# Mutational analysis of a nanobody designed against a Uma2 family endonuclease

Target, a Uma2 family endonuclease from Accumulibacter sp.: MPRDGRGDDFVDRFAECLGSGPSASYMVRVQNPIVLDERSEPQPDIALVKRANYADRHPTPADVLLIVEVSDTTLDYDRDVKFALYARHGIPEVWLCDVKAGELAVFREPIEGQYRLMHKPTTSETVAPLWVPVVRVAVADVLA

Starting nanobody, numbered sequentially: EVQLVESGGGLVQAGGSLRLSCVASGITLSNKVIAWYRQPPGNERDWVATIFGDTELLADSVKGRFTVSRDNAKNTLYLQMNSLEPEDTATYYCWDTLREIWGQGTLVTVSS

Here is the predicted structure of the unmutated complex.
Amino acid sequence: MPRDGRGDDFVDRFAECLGSGPSASYMVRVQNPIVLDERSEPQPDIALVKRANYADRHPTPADVLLIVEVSDTTLDYDRDVKFALYARHGIPEVWLCDVKAGELAVFREPIEGQYRLMHKPTTSETVAPLWVPVVRVAVADVLA
Amino acid sequence: EVQLVESGGGLVQAGGSLRLSCVASGITLSNKVIAWYRQPPGNERDWVATIFGDTELLADSVKGRFTVSRDNAKNTLYLQMNSLEPEDTATYYCWDTLREIWGQGTLVTVSS
């Protein structure tokens, strides 16, 4: 019996909330690859990308609007490597959902392989992606 | 002090074109995520477009009619509006989405 579907449930909730916006502008991708460079092809849990035809290519950093990562551990070396990689390639915003803590952290301003800004909205707040500010996500809806 | 100043609004007939400008001071636009919003009379602000680097994202209602560009030497963002419709009537604002700062806006009126 699965004991630990909570991470998958968070991914589903984020995909639903983030997919509610203007559908001609962007697409929600779930656990599909992006190509950052010739040697880096991560699979974020969720990526918001410009709406385009990706049958013949994966999204590149210019296509990526937001990445959401869902983690069920307090330490995740592979996740830390991914975040540095995202920042190095100029991905403007990454969200980290900490399953154990039930918290959301928002990372912005990628500079020299690091995000300079981080904040954790409370469950009473809403948050919106920088690229698509009309898509407002109630933190309680994605962390409940 | 950060300031964003919009200009270029006016009265235009349906089907016409208009280019709005947003001049920034106190911040450098070249590596910021910047958006255009509009507020129709008696309504809330609506998102219109976002630009970052060389790419743009447009709201469904303006896709194919509006484009966004910037002139980094002038620290200025542009909104080119073509095929205007009466529903495009609004006060238009530019906005630094991270800092949540917007100016006084510029009024666009589209007559039928």

Every structure and effect reported here is a computational prediction, not a measurement.

## Step 1

The starting nanobody is the first reference. L98→G removes a CDR3 side chain that rests on target E109 and L117. Computationally, the mutant binds comparably to the reference, and it is not retained.

G98 only grazes target R108 and L130. Elsewhere, binder T97 gains contact with target P133, while binder D60 loses its contact with target P22 and its hydrogen bonds to the backbone of S23 and A24. The leucine appears dispensable.

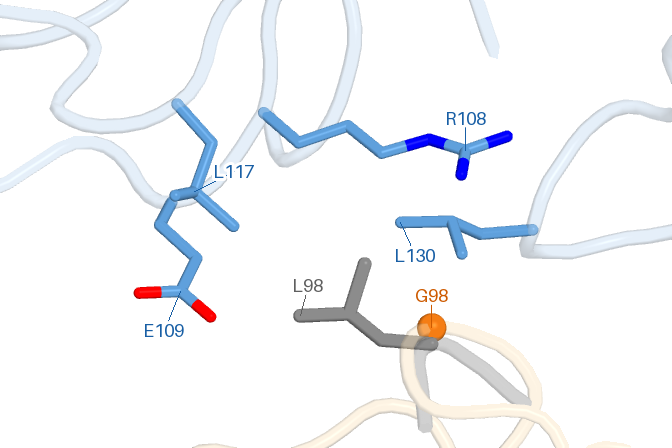
L98→G, with the old side chain gray, the new one orange, and target R108, E109, L117 and L130 blue. Dashes in these pictures mark polar contacts in a single prediction; a bond that most other predictions lack is treated as absent in the text.

## Step 2

T55→A/E56→A/L98→I/R99→D alters two CDR2 residues that skim target K50 and W131, along with L98 and R99, which forms a salt bridge with target E109. With these mutations, predicted binding falls sharply. The variant cannot be placed reliably, so its contacts are unknown. Aspartate may repel target E109, but that change is not tested alone.

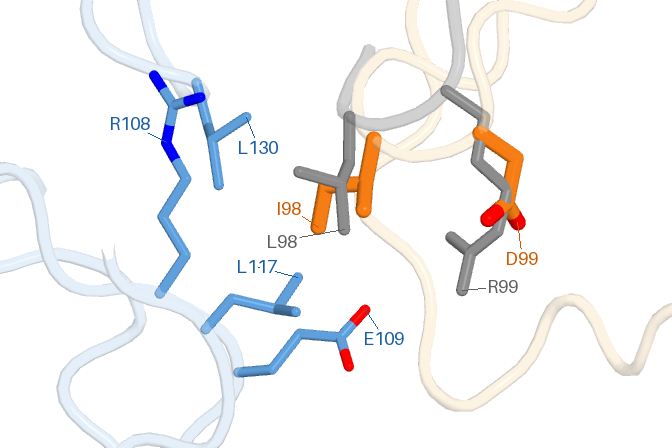
L98→I/R99→D with target R108, E109, L117 and L130.

## Step 3

L57→W enlarges a CDR2 residue nestled against target S25, L65, W131 and V132. Predicted affinity is severely compromised. No dependable complex emerges; the indole is probably too bulky for the space that leucine fills.

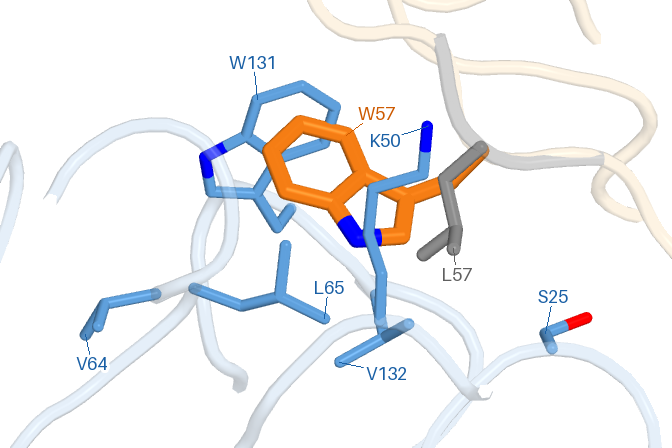
L57→W with target S25, L65, W131 and V132.

## Step 4

L57→T puts a small, polar, β-branched residue at the same largely hydrophobic site. Against the reference, it is predicted to lose on binding by a wide margin. Its placement is uncertain, but threonine presumably offers too little nonpolar surface to cover target L65 and W131.

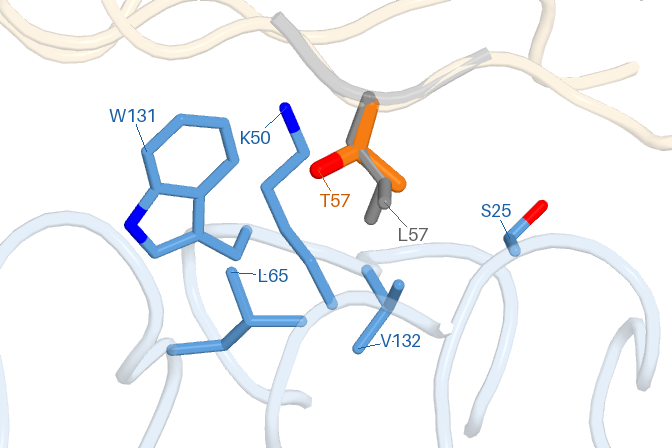
L57→T with target S25, L65, W131 and V132.

## Step 5

I51→Y/T55→M/E56→V/L98→E replaces three CDR2 residues in marginal contact with target W131, plus the leucine lying on target E109 and L117. In short, binding is expected to be much worse. The new contacts are unresolved. A glutamate near target E109 could be repulsive, although the CDR2 mutations may matter as much.

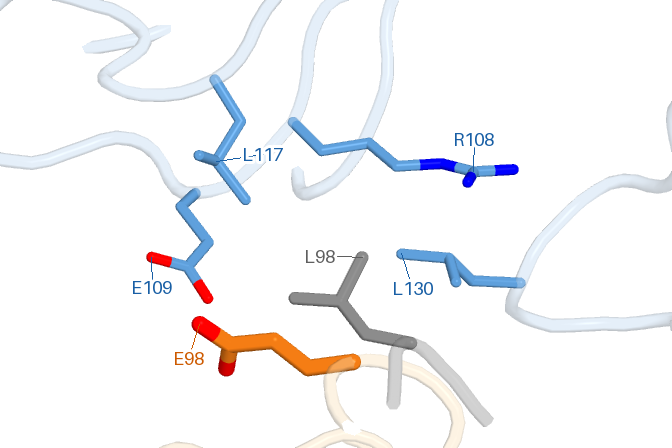
L98→E with target R108, E109, L117 and L130.

## Step 6

This step makes I51→L/F52→M/L58→D/T97→S. Binder F52 lies against target W131, and the L58 backbone hydrogen-bonds to target S25; I51 and T97 scarcely reach the target. Engineered into the reference, the set is predicted to loosen binding greatly. No binding mode is well defined. Loss of the aromatic ring beside target W131 is one of several possible causes.

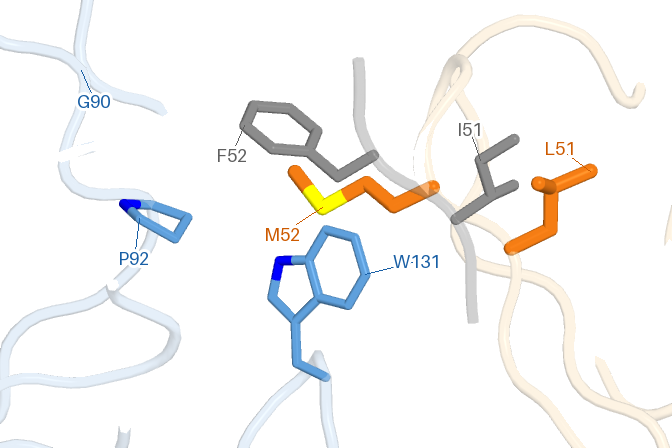
I51→L/F52→M with target G90, P92 and W131.

## Step 7

F52→V/E56→Q/A59→L/T97→M shortens the phenylalanine on target W131 and changes residues that brush target K50, S25 and L130, respectively. Computationally, this variant binds far less favorably than the reference. It has no reliable orientation. Reduced packing at binder position 52 or crowding at 59 or 97 could contribute.

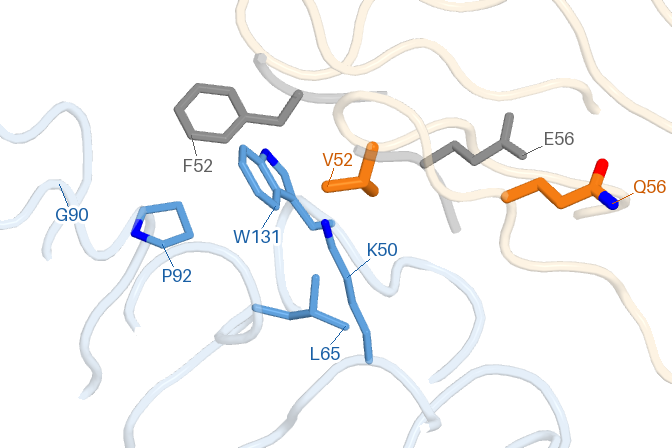
F52→V/E56→Q with target K50, G90, P92 and W131.

## Step 8

T50→Y/I51→W/L57→W/T97→I changes the closely packed L57, the peripheral I51 and T97, and T50, which sits against target W131 and hydrogen-bonds to its backbone. When these mutations are made, predicted binding drops steeply. Contacts cannot be assigned. L57→W is damaging alone and could suffice, while two more large rings may add crowding.

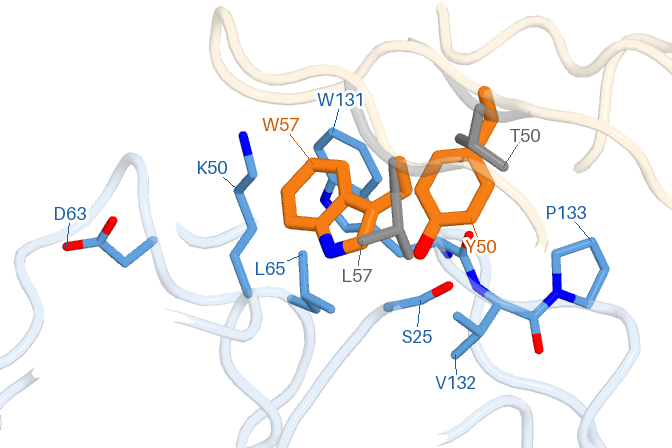
T50→Y/L57→W with target S25, L65, W131 and P133.

## Step 9

T50→A removes the hydroxyl that bonds to the backbone of target W131. Modelled affinity is badly compromised. The mutant finds no convincing position on the target, which suggests that threonine's hydrogen bond, its snug packing or both help anchor CDR2.

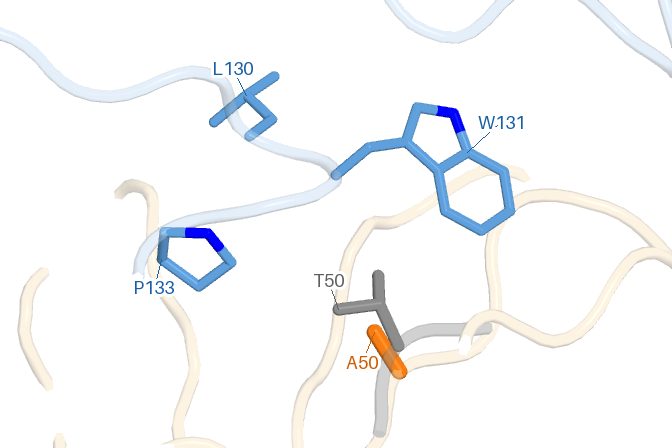
T50→A with target L130, W131 and P133.

## Step 10

T55→G deletes a CDR2 side chain that only grazes target K50, A62 and W131. The mutant is predicted to beat the reference on binding and becomes the new reference.

G55 remains in faint contact with target K50 and W131, and binder T97 now rests on target L130. The local contacts do not explain the gain; glycine may allow a loop conformation that threonine disfavors.

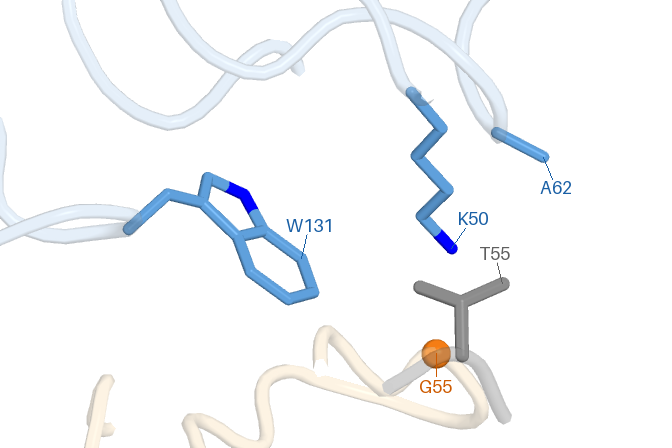
T55→G with target K50, A62 and W131.

## Step 11

T50→Y/G55→S/L57→W/L98→V replaces the new glycine, two residues seated on target W131, and the leucine beside target E109 and L117. The predicted result is much weaker binding. The interface is poorly defined, plausibly because the set repeats the harmful L57→W and also gives up the threonine at position 50.

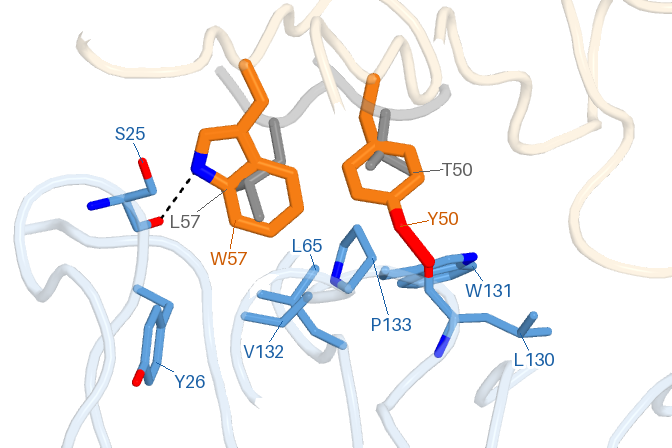
T50→Y/L57→W with target S25, L65, W131 and P133.

## Step 12

The mutations are A35→W/F52→W/G55→F/L98→N. In the reference, A35 just reaches target P133, F52 lies on target P92 and W131, G55 is peripheral, and L98 meets target E109 and L117. Together they are expected to loosen binding drastically. No trustworthy arrangement is found, and three enlarged side chains may simply not fit.

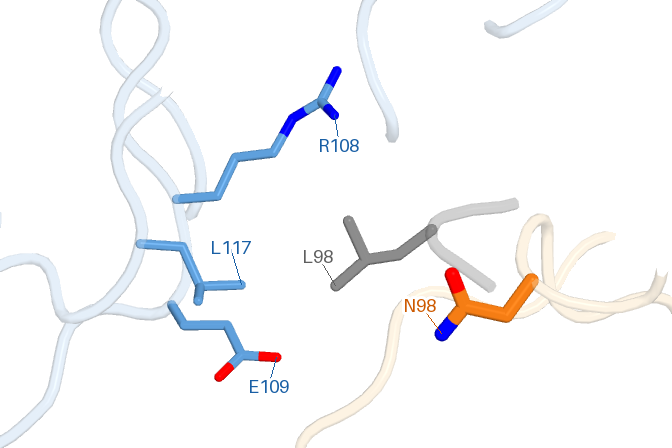
L98→N with target R108, E109 and L117.

## Step 13

L57→N substitutes an amide for the leucine touching target S25, L65 and W131. Computed binding compares very unfavorably with the reference. The geometry is uncertain, but asparagine is close to leucine in size, so the site seems to need hydrophobic character as well as fit.

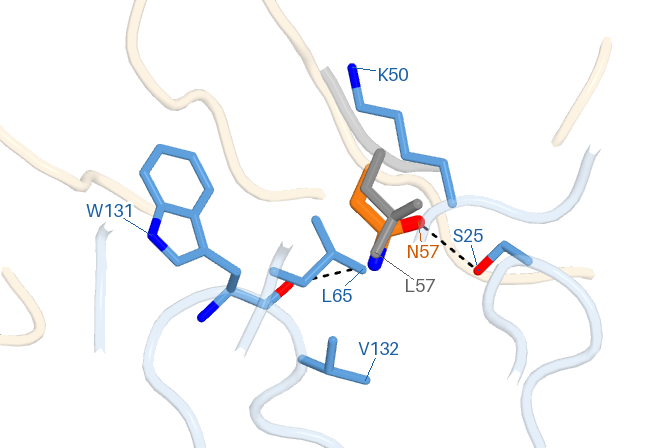
L57→N with target S25, L65, W131 and V132.

## Step 14

A35→V/L57→Y/L58→F/L98→Y enlarges the alanine near target P133 and three leucines whose partners include target L65, S25 and L117, respectively. With this set, modelled binding goes down substantially. The new contacts are undetermined. Tyrosine at 57 may be too large, as tryptophan seems to be, though its effect is not isolated.

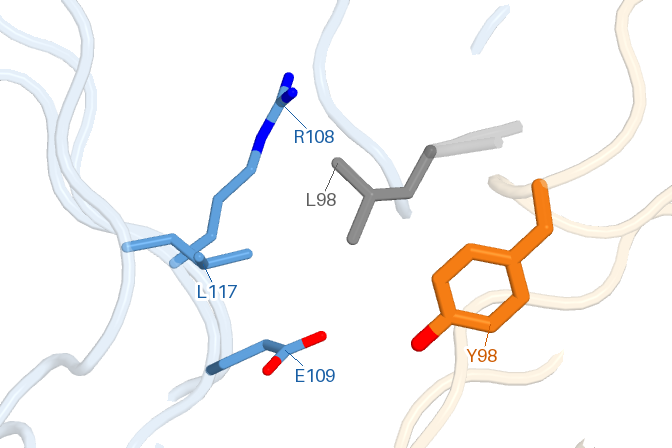
L98→Y with target R108, E109 and L117.

## Step 15

I51→T makes a CDR2 residue that hardly contacts target W131 smaller and more polar. Predicted affinity is improved, and the reference now carries I51→T/T55→G.

T51 is just as marginal to the interface, and binder T97 loses its packing against target L130. The contacts therefore leave the gain unexplained, although an indirect effect on CDR2 shape is possible.

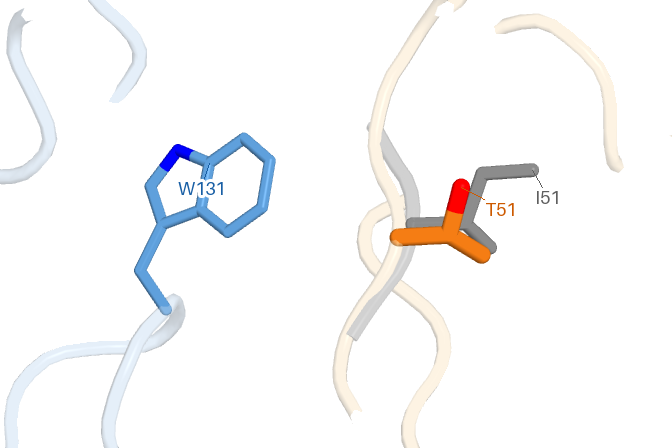
I51→T with target W131.

## Step 16

F52→P/E56→V/L57→K/L98→I replaces F52 and L57, both against target W131, the peripheral E56, and L98 beside target E109 and L117. Against the reference, the variant is expected to lose heavily on binding. It cannot be positioned with confidence. Lysine would bring charge to a hydrophobic patch, and proline could distort CDR2.

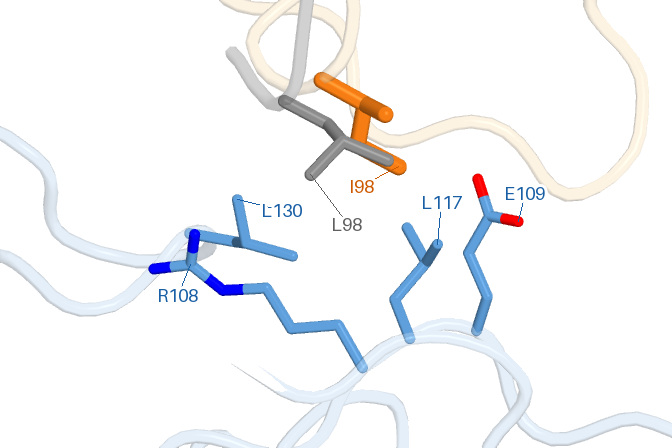
L98→I with target R108, E109, L117 and L130.

## Step 17

This step makes V33→I/F52→R/E56→Q/T97→V. V33 in CDR1 touches target L130, and F52 covers target P92 and W131. E56 skims target K50 and W131, and T97 skims target L130. In short, predicted binding is better, and the set is retained.

I33 reaches both target L130 and W131. R52 keeps the packing on target P92 and W131 and adds a hydrogen bond to the G90 backbone, while Q56 stays peripheral. Binder V97 and L98 close onto target L130, and binder W47 gains contact with target P22. Fuller nonpolar coverage and the added hydrogen bond may both help, but no single mutation can be credited.

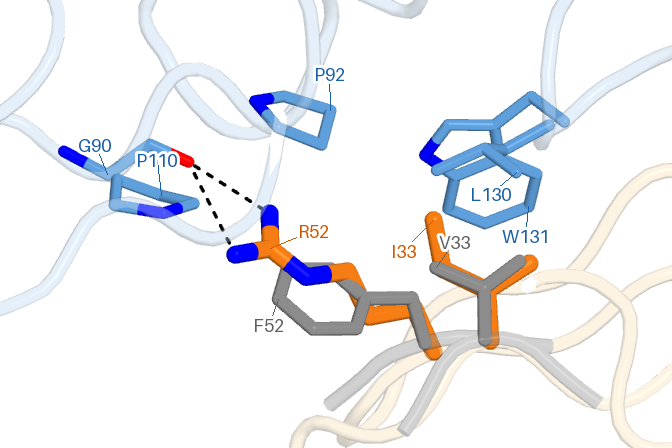
V33→I/F52→R with target G90, P92, L130 and W131.

## Final design and interface requirements

The best design carries V33→I/I51→T/F52→R/T55→G/E56→Q/T97→V. It has a confidently modelled interface and is predicted to bind far better than the starting nanobody.

Final sequence: EVQLVESGGGLVQAGGSLRLSCVASGITLSNKIIAWYRQPPGNERDWVATTRGDGQLLADSVKGRFTVSRDNAKNTLYLQMNSLEPEDTATYYCWDVLREIWGQGTLVTVSS

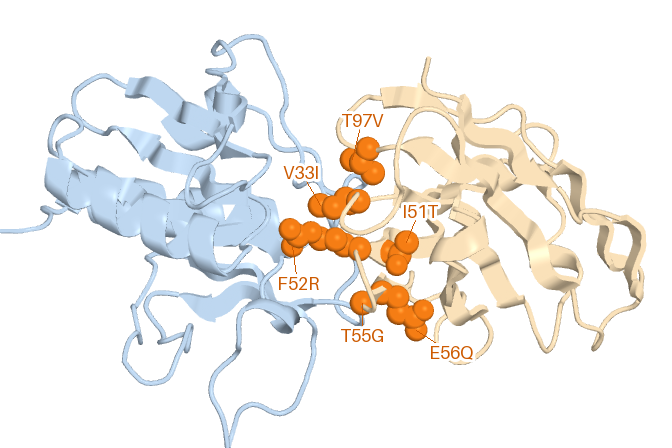
The final complex, with the target pale blue, the binder pale orange and the mutated side chains as orange spheres.

The predictions favor a binder that encloses the hydrophobic target loop from L130 to V134. Aliphatic binder residues I33, V97 and L98 surround target L130, while aromatic binder residues Y37, W47 and W95 meet target P133. Around target W131, the favored residues are threonine at 50, leucine at 57 and, at 52, a side chain long enough to pack against target P92 as well, such as arginine or phenylalanine.

Polar contacts flank this core. Binder D60 and K63 hydrogen-bond to the backbone of target A24, binder R52 bonds to that of target G90, and binder R99 pairs with target E109. Threonine at 51 and glycine at 55 are also favored despite little direct contact.

The clearest changes to avoid are alanine at 50 and a bulky or polar residue at 57. Acidic residues facing target E109 and several large aromatics added at once also look unfavorable, although that evidence comes only from combined mutations.